# Mutating a minibinder against a Chitinophaga phosphohydrolase

The target is a predicted metal-dependent phosphohydrolase of the HD superfamily, from Chitinophaga.

Target sequence: MKPLILEYLWTDLCSKYTTNEALIKTSFEQLTAAYNEEGRHYHTLTHIRNMISSAYLHETLIRDKDAMLFAIFFHDVVYDATAKDNEEKSAAAAVDFLHKINFWGDEIDEVAALIMATKTHTAGDNPDTCILLDLDLEILGTNEGTYHRYTQQIRQEYAAYPDLLYNPGRKKVLRHFLEKPFIYCTETFREQLEASARKNIENEIATL

Starting binder: MSDDEEEREELLRLLERFKNNPDSLTPEEFKRLVSLVMDVFFHHFFGDDYDPSDDDDVEDLLRRFLR

Modelled complex:
Amino acid sequence: MKPLILEYLWTDLCSKYTTNEALIKTSFEQLTAAYNEEGRHYHTLTHIRNMISSAYLHETLIRDKDAMLFAIFFHDVVYDATAKDNEEKSAAAAVDFLHKINFWGDEIDEVAALIMATKTHTAGDNPDTCILLDLDLEILGTNEGTYHRYTQQIRQEYAAYPDLLYNPGRKKVLRHFLEKPFIYCTETFREQLEASARKNIENEIATL
Amino acid sequence: MSDDEEEREELLRLLERFKNNPDSLTPEEFKRLVSLVMDVFFHHFFGDDYDPSDDDDVEDLLRRFLR
Repeated sequence: MKPLILEYLWTDLCSKYTTNEALIKTSFEQLTAAYNEEGRHYHTLTHIRNMISSAYLHETLIRDKDAMLFAIFFHDVVYDATAKDNEEKSAAAAVDFLHKINFWGDEIDEVAALIMATKTHTAGDNPDTCILLDLDLEILGTNEGTYHRYTQQIRQEYAAYPDLLYNPGRKKVLRHFLEKPFIYCTETFREQLEASARKNIENEIATL
Repeated sequence: MSDDEEEREELLRLLERFKNNPDSLTPEEFKRLVSLVMDVFFHHFFGDDYDPSDDDDVEDLLRRFLR
């Protein structure tokens, strides 16, 4: 992984709110350590970098860019394939950090709400929620080779589960996506990726 | 919160037993394991509680286990 661009972006973002260079450096080291944990194959700094790159490509759709970037950096900072509280713990980590840099009250609540929305994939009142959800699901609508690699990475992260348990569980999740009227929340992502995502999901279901 | 951690510990314990020796689980323990797995997977993507009582997938897995 190449964290240098991410470290620059993190430093630039945090420097708007704090002059504490040690805190900025230490917090990035903690983020890097989390996303480099043994057992992570998809939910790594590559995932974060890809979401940030796509956020910049769609920046005219984003109302609060700083809150979006903080949400992206933190949304998978806690990740355990056997736990049900990853998003709660990730949001708590974001809130703790944002208090330390004096990021202001309503904005902290917005970042926490954005992260929590990645659990339910439900949009609420904030239009930035739809954008974050679509960024998080962009991988589903990628080309067949990229999607296949993603499925292999997810399978490795769920190594705790034997195939007898993993395959029905993964299949049930994928079927739930297909049951929705739309996988993507924004018109932009629907136009670009909806058909590809549905085909990728159908192809994966056939292998499970 | 502590209920979720207790369920996670139960899941890990049943998973380890299953992986070491599937025959060490009773049919009731296997059904519990399947329910916990489905609940975690469903929570990861949708935040909704999984109801195993109506799920044909759980029954299909039980039939495989009992063969």

All structures and binding outcomes here are computed predictions, with no experiments behind them.

## Round 1: M38Y and D39K

If the binder carried M38Y and D39K, would predicted binding strengthen? No, it would weaken sharply. M38 lies against target P168 and G169, and D39 forms a salt bridge with target K84. The variant has no reliable pose, but repulsion between the lysines is a plausible cause.

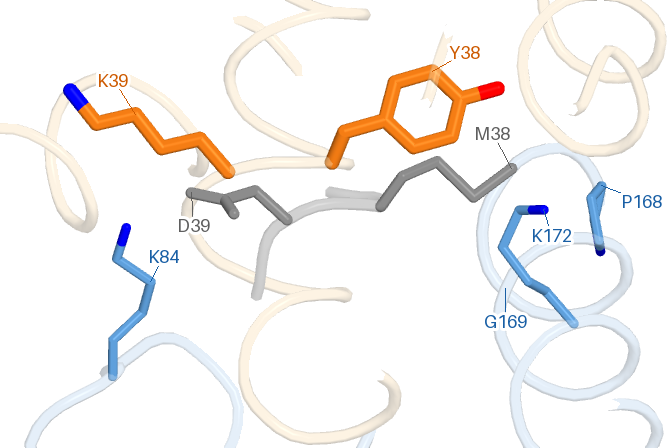
M38Y and D39K overlaid on the earlier pose, with old side chains gray, new ones orange and target K84, P168 and G169 blue. Throughout, dashed lines are the polar contacts of just the one model drawn; the discussion ignores those that don't recur across predictions.

## Round 2: H44Q and F46Y

Would an H44Q, F46Y variant be preferred? Yes, it is predicted to bind better and becomes the working design. The contacts hardly explain why. Q44 loses histidine's hydrogen bonds to target A83 and Y158, and Y46 only grazes target H176, where phenylalanine packed well. Binder F41 does gain contact with target V173.

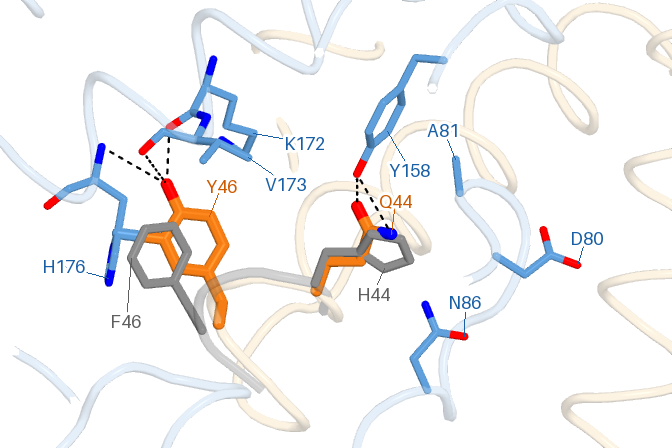
H44Q and F46Y with target A81, Y158, V173 and H176.

## Round 3: R8Q, F30M and F45H

Is predicted binding gained or reduced with R8Q, F30M and F45H? Greatly reduced, leaving the binder's placement uncertain. Glutamine cannot keep R8's salt bridge to target D80, which may matter. F45 rests on target H121, V173 and F177, while F30 only brushes target L164.

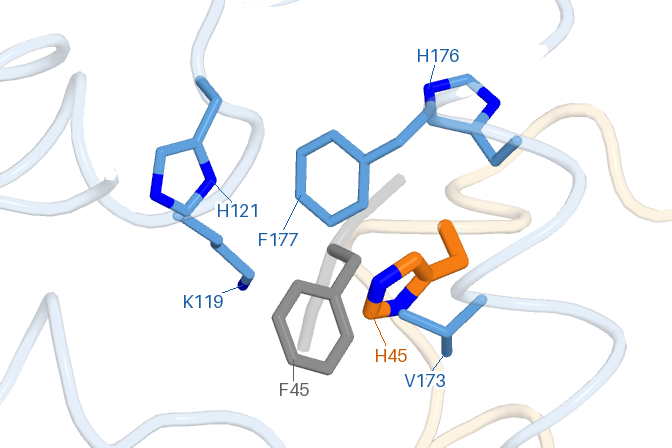
F45H overlaid on the earlier pose, with target H121, V173 and F177.

## Round 4: Y46F and F65Y

Should Y46F and F65Y be avoided? No, together they boost predicted binding, and both are kept. F46 again packs against target V173, H176 and F177, suggesting this patch prefers a ring without a hydroxyl. Binder Q44 gains hydrogen bonds to the target backbone at D80 and A83, while position 65 loses contact with target L164.

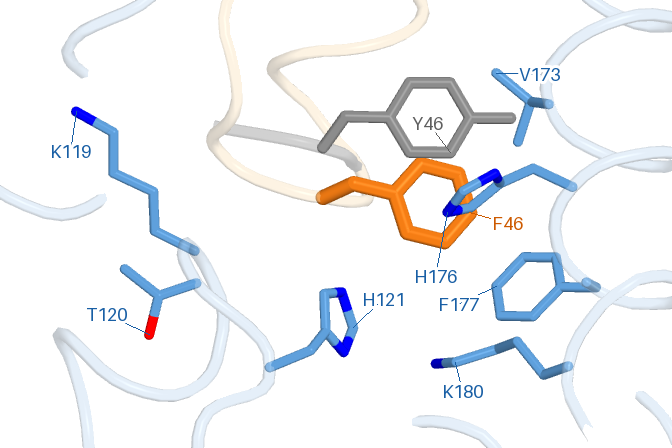
Y46F with target V173, H176 and F177.

## Round 5: R8L, D39E and F41V

Would R8L, D39E and F41V strengthen modelled binding? No, it would fall steeply, and no dependable pose emerges. E39 keeps its charge, but L8 cannot pair with target D80. Valine is probably too small to replace F41, which nestles among target Y158, Y161, Y166, G169 and R170.

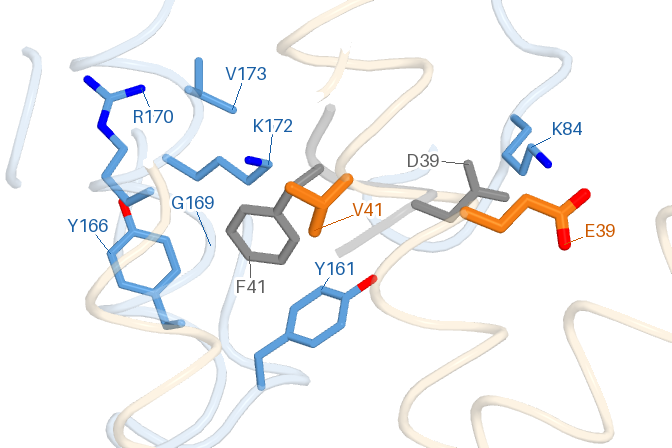
F41V and D39E overlaid on the earlier pose, with target K84, Y161 and Y166.

## Round 6: R8N and D49K

Would R8N with D49K be preferred? No, the working design is predicted to bind far better. N8 loses arginine's salt bridge to target D80 and hydrogen bond to target T82. In the binder's loop, K49 puts a positive charge near target K84. Either change could hurt.

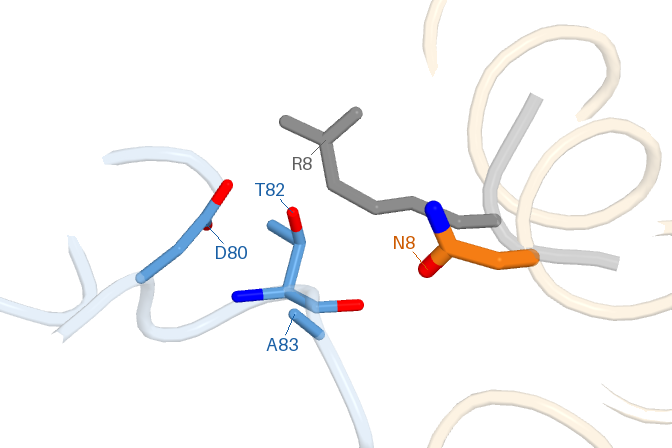
R8N with target D80, T82 and A83.

## Round 7: L15V and H43E

Do L15V and H43E raise or lower predicted binding? They lower it substantially. E43 makes a salt bridge with target K119 where histidine made a hydrogen bond, but the shorter V15, on the first helix, loses leucine's packing against target Y161. That loss may outweigh the new charge pair.

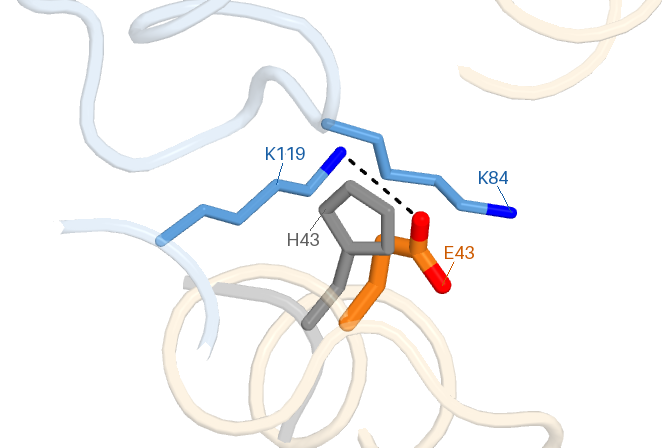
H43E with target K84 and K119.

## Round 8: R8F and F41I

Should R8F and F41I be avoided? Yes, predicted binding plunges, and the binder cannot be placed reliably. Phenylalanine cannot reproduce R8's polar bonds to target D80 and T82. Isoleucine is hydrophobic, but lacks the broad ring that F41 presents to the target's tyrosines.

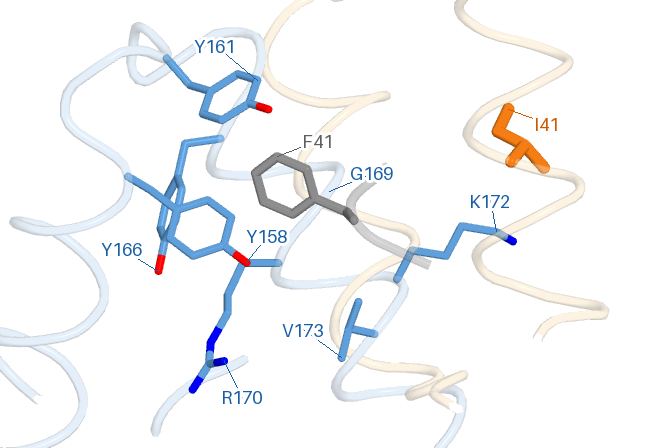
F41I overlaid on the earlier pose, with target Y158, Y161 and Y166.

## Round 9: L15E and K19Y

If the binder carried L15E and K19Y, would predicted binding strengthen? No, it would be far weaker, with an uncertain pose. Glutamate probably suits L15's nonpolar contact with target Y161 poorly. Replacing K19 also risks its hydrogen bond to the backbone of target A160 and its packing on target P162.

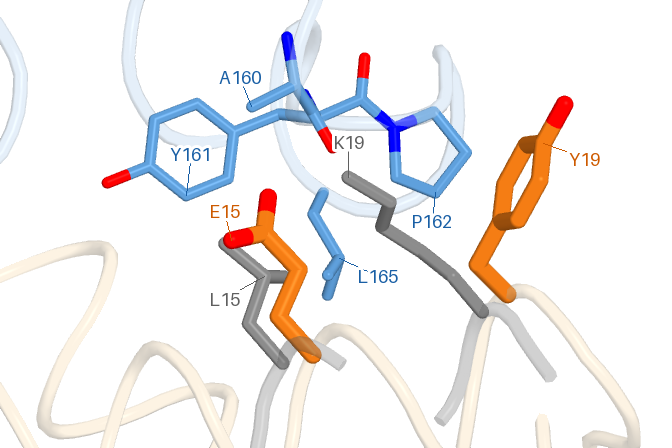
L15E and K19Y with target A160, Y161 and P162.

## Round 10: M38H, H43D and G47E

Would an M38H, H43D, G47E variant be preferred? No, the prediction strongly favors the working design. There, M38 covers target P168 and G169, while H43 and the backbone of G47 hydrogen-bond to target K119. Losing glycine might strain the binder's loop, but without a trustworthy pose the cause stays open.

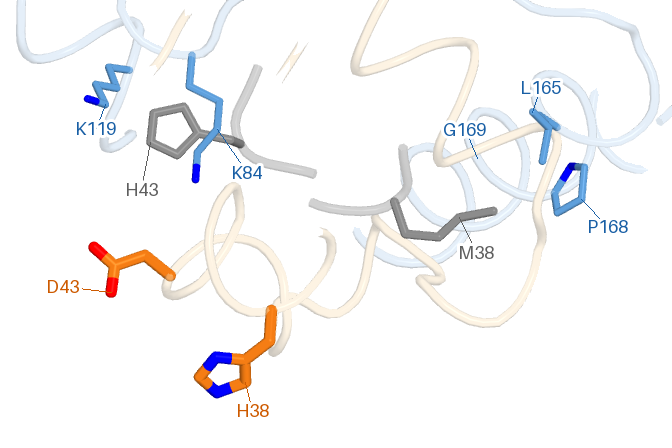
M38H and H43D overlaid on the earlier pose, with target K84, K119 and P168.

## Round 11: F45G, L61K and R64I

Is computed binding gained or reduced with F45G, L61K and R64I? Reduced. G45 keeps the backbone hydrogen bond to target H121 but loses packing on target V173 and F177, and glycine may loosen the helix. K61 still meets target L164, which I64 does not steadily reach. Binder Y50 and D55 also let go of target K172.

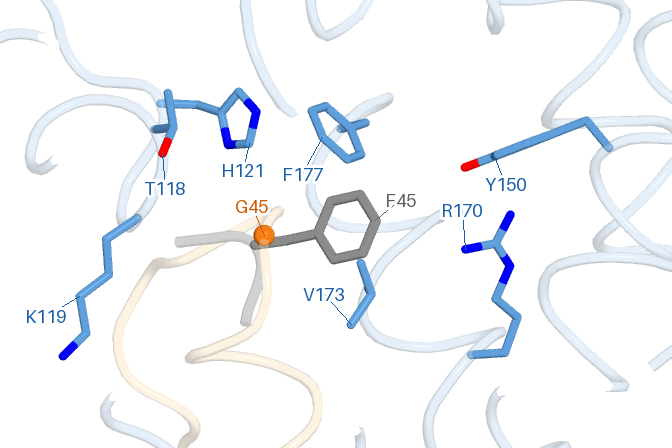
F45G with target H121, V173 and F177.

## Round 12: F41W and F46A

Should F41W and F46A be avoided? Yes, predicted binding drops. W41 keeps phenylalanine's contacts and adds target V173, but A46 retains only target H176, giving up V173 and F177. The missing ring at 46 seems the likelier cause, though neither mutation is tested alone.

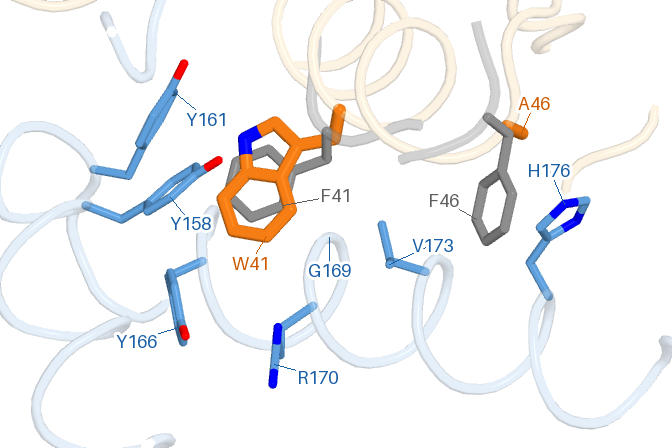
F41W and F46A with target Y161, Y166, V173 and H176.

## Round 13: E5M and L15K

Would E5M and L15K make modelled binding stronger? No, much weaker. M5 removes a negative charge near target D85, and K15 still lies against target Y161, adding A160. However, binder R8 and L11 stop packing on target T82, and binder K19 loses its hydrogen bond to target A160. A charge at 15 may unsettle the first helix.

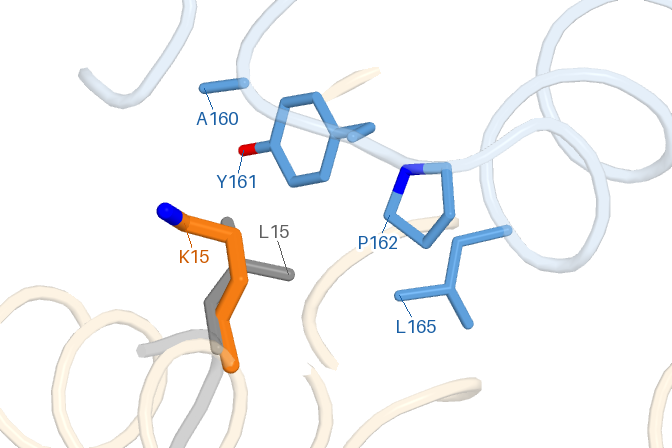
L15K with target A160 and Y161.

## Round 14: F18Y and D55E

Would F18Y with D55E be preferred? No, the working design is expected to bind better. Y18 keeps contact with target P162 but loses L164. E55 loses aspartate's salt bridge to target K172 despite having the same charge, so side-chain length may matter in this binder loop.

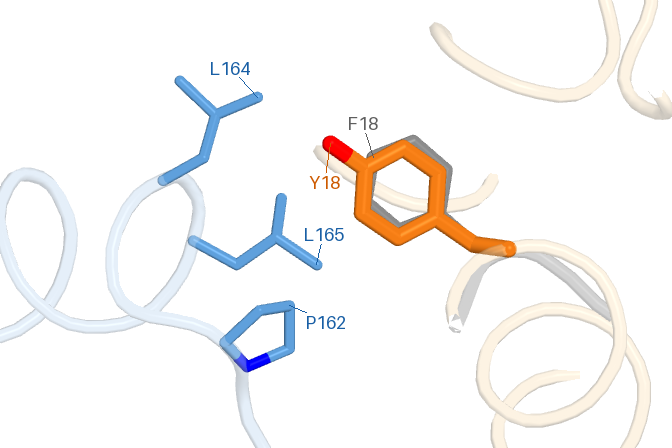
F18Y with target P162, L164 and L165.

## Round 15: M38Y, F42M and F45N

Is predicted binding gained or reduced with M38Y, F42M and F45N? Gained, and all three carry forward. Y38 keeps target P168 and G169 and adds K172, while flexible M42 keeps target K172 and H176 and adds V173. These gains may offset N45's loss of target F177. Tyrosine's fit at 38 also points to D39K as the problem in round 1.

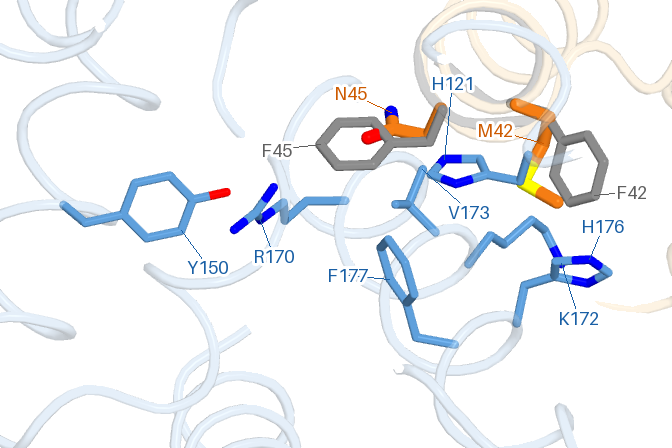
F45N and F42M with target H121, K172, V173 and H176.

## Round 16: E28D, F30M and L61F

Should E28D, F30M and L61F be avoided? No, they improve predicted binding and are kept. F61 spans target L164 and P168, where leucine met only P168, perhaps compensating as M30 gives up L164. Position 28 has no stable target contact before or after. Binder F41 gains target V173, and binder F46 gains target K180.

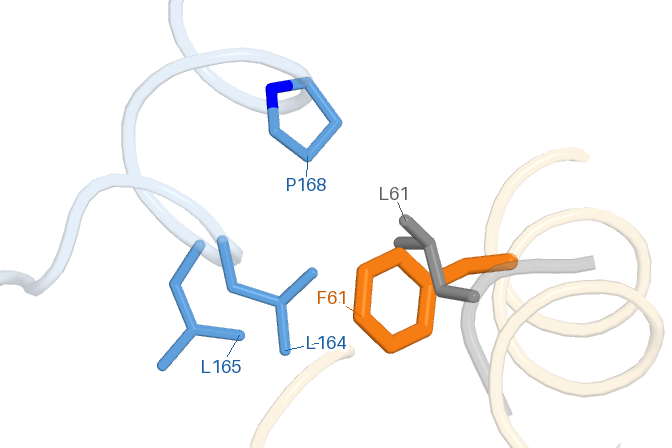
L61F with target L164, L165 and P168.

## The final design and what this target wants

The best design comes from round 16 and is predicted to bind far better than the start. It carries E28D, F30M, M38Y, F42M, H44Q, F45N, L61F and F65Y.

Final binder: MSDDEEEREELLRLLERFKNNPDSLTPDEMKRLVSLVYDVFMHQNFGDDYDPSDDDDVEDFLRRYLR

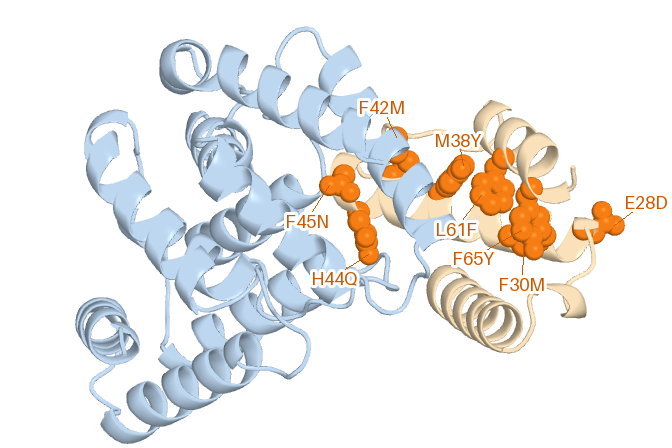
The final complex, with the target pale blue, the binder pale orange and the mutated side chains as orange spheres.

Mutations always came in groups, so single-position preferences are inferences. The predictions favor a hydrophobic center on the binder's second helix: F41 among target Y158, Y161 and Y166, and F46 against target V173, H176 and F177. Binder Y38, M42 and F61 extend that surface, while position 45 can take asparagine. On the first helix, they favor leucine at 15 against target Y161 and phenylalanine at 18 against target P162 and L164.

Around this center, the predictions favor matched polar partners: binder R8 with target D80 and T82, binder D39 with target K84, and binder D55 with target K172. Binder K19, H43 and Q44 add hydrogen bonds.

They argue against replacing R8, shortening or charging L15, removing the rings at 41 or 46, and placing lysine near target K84.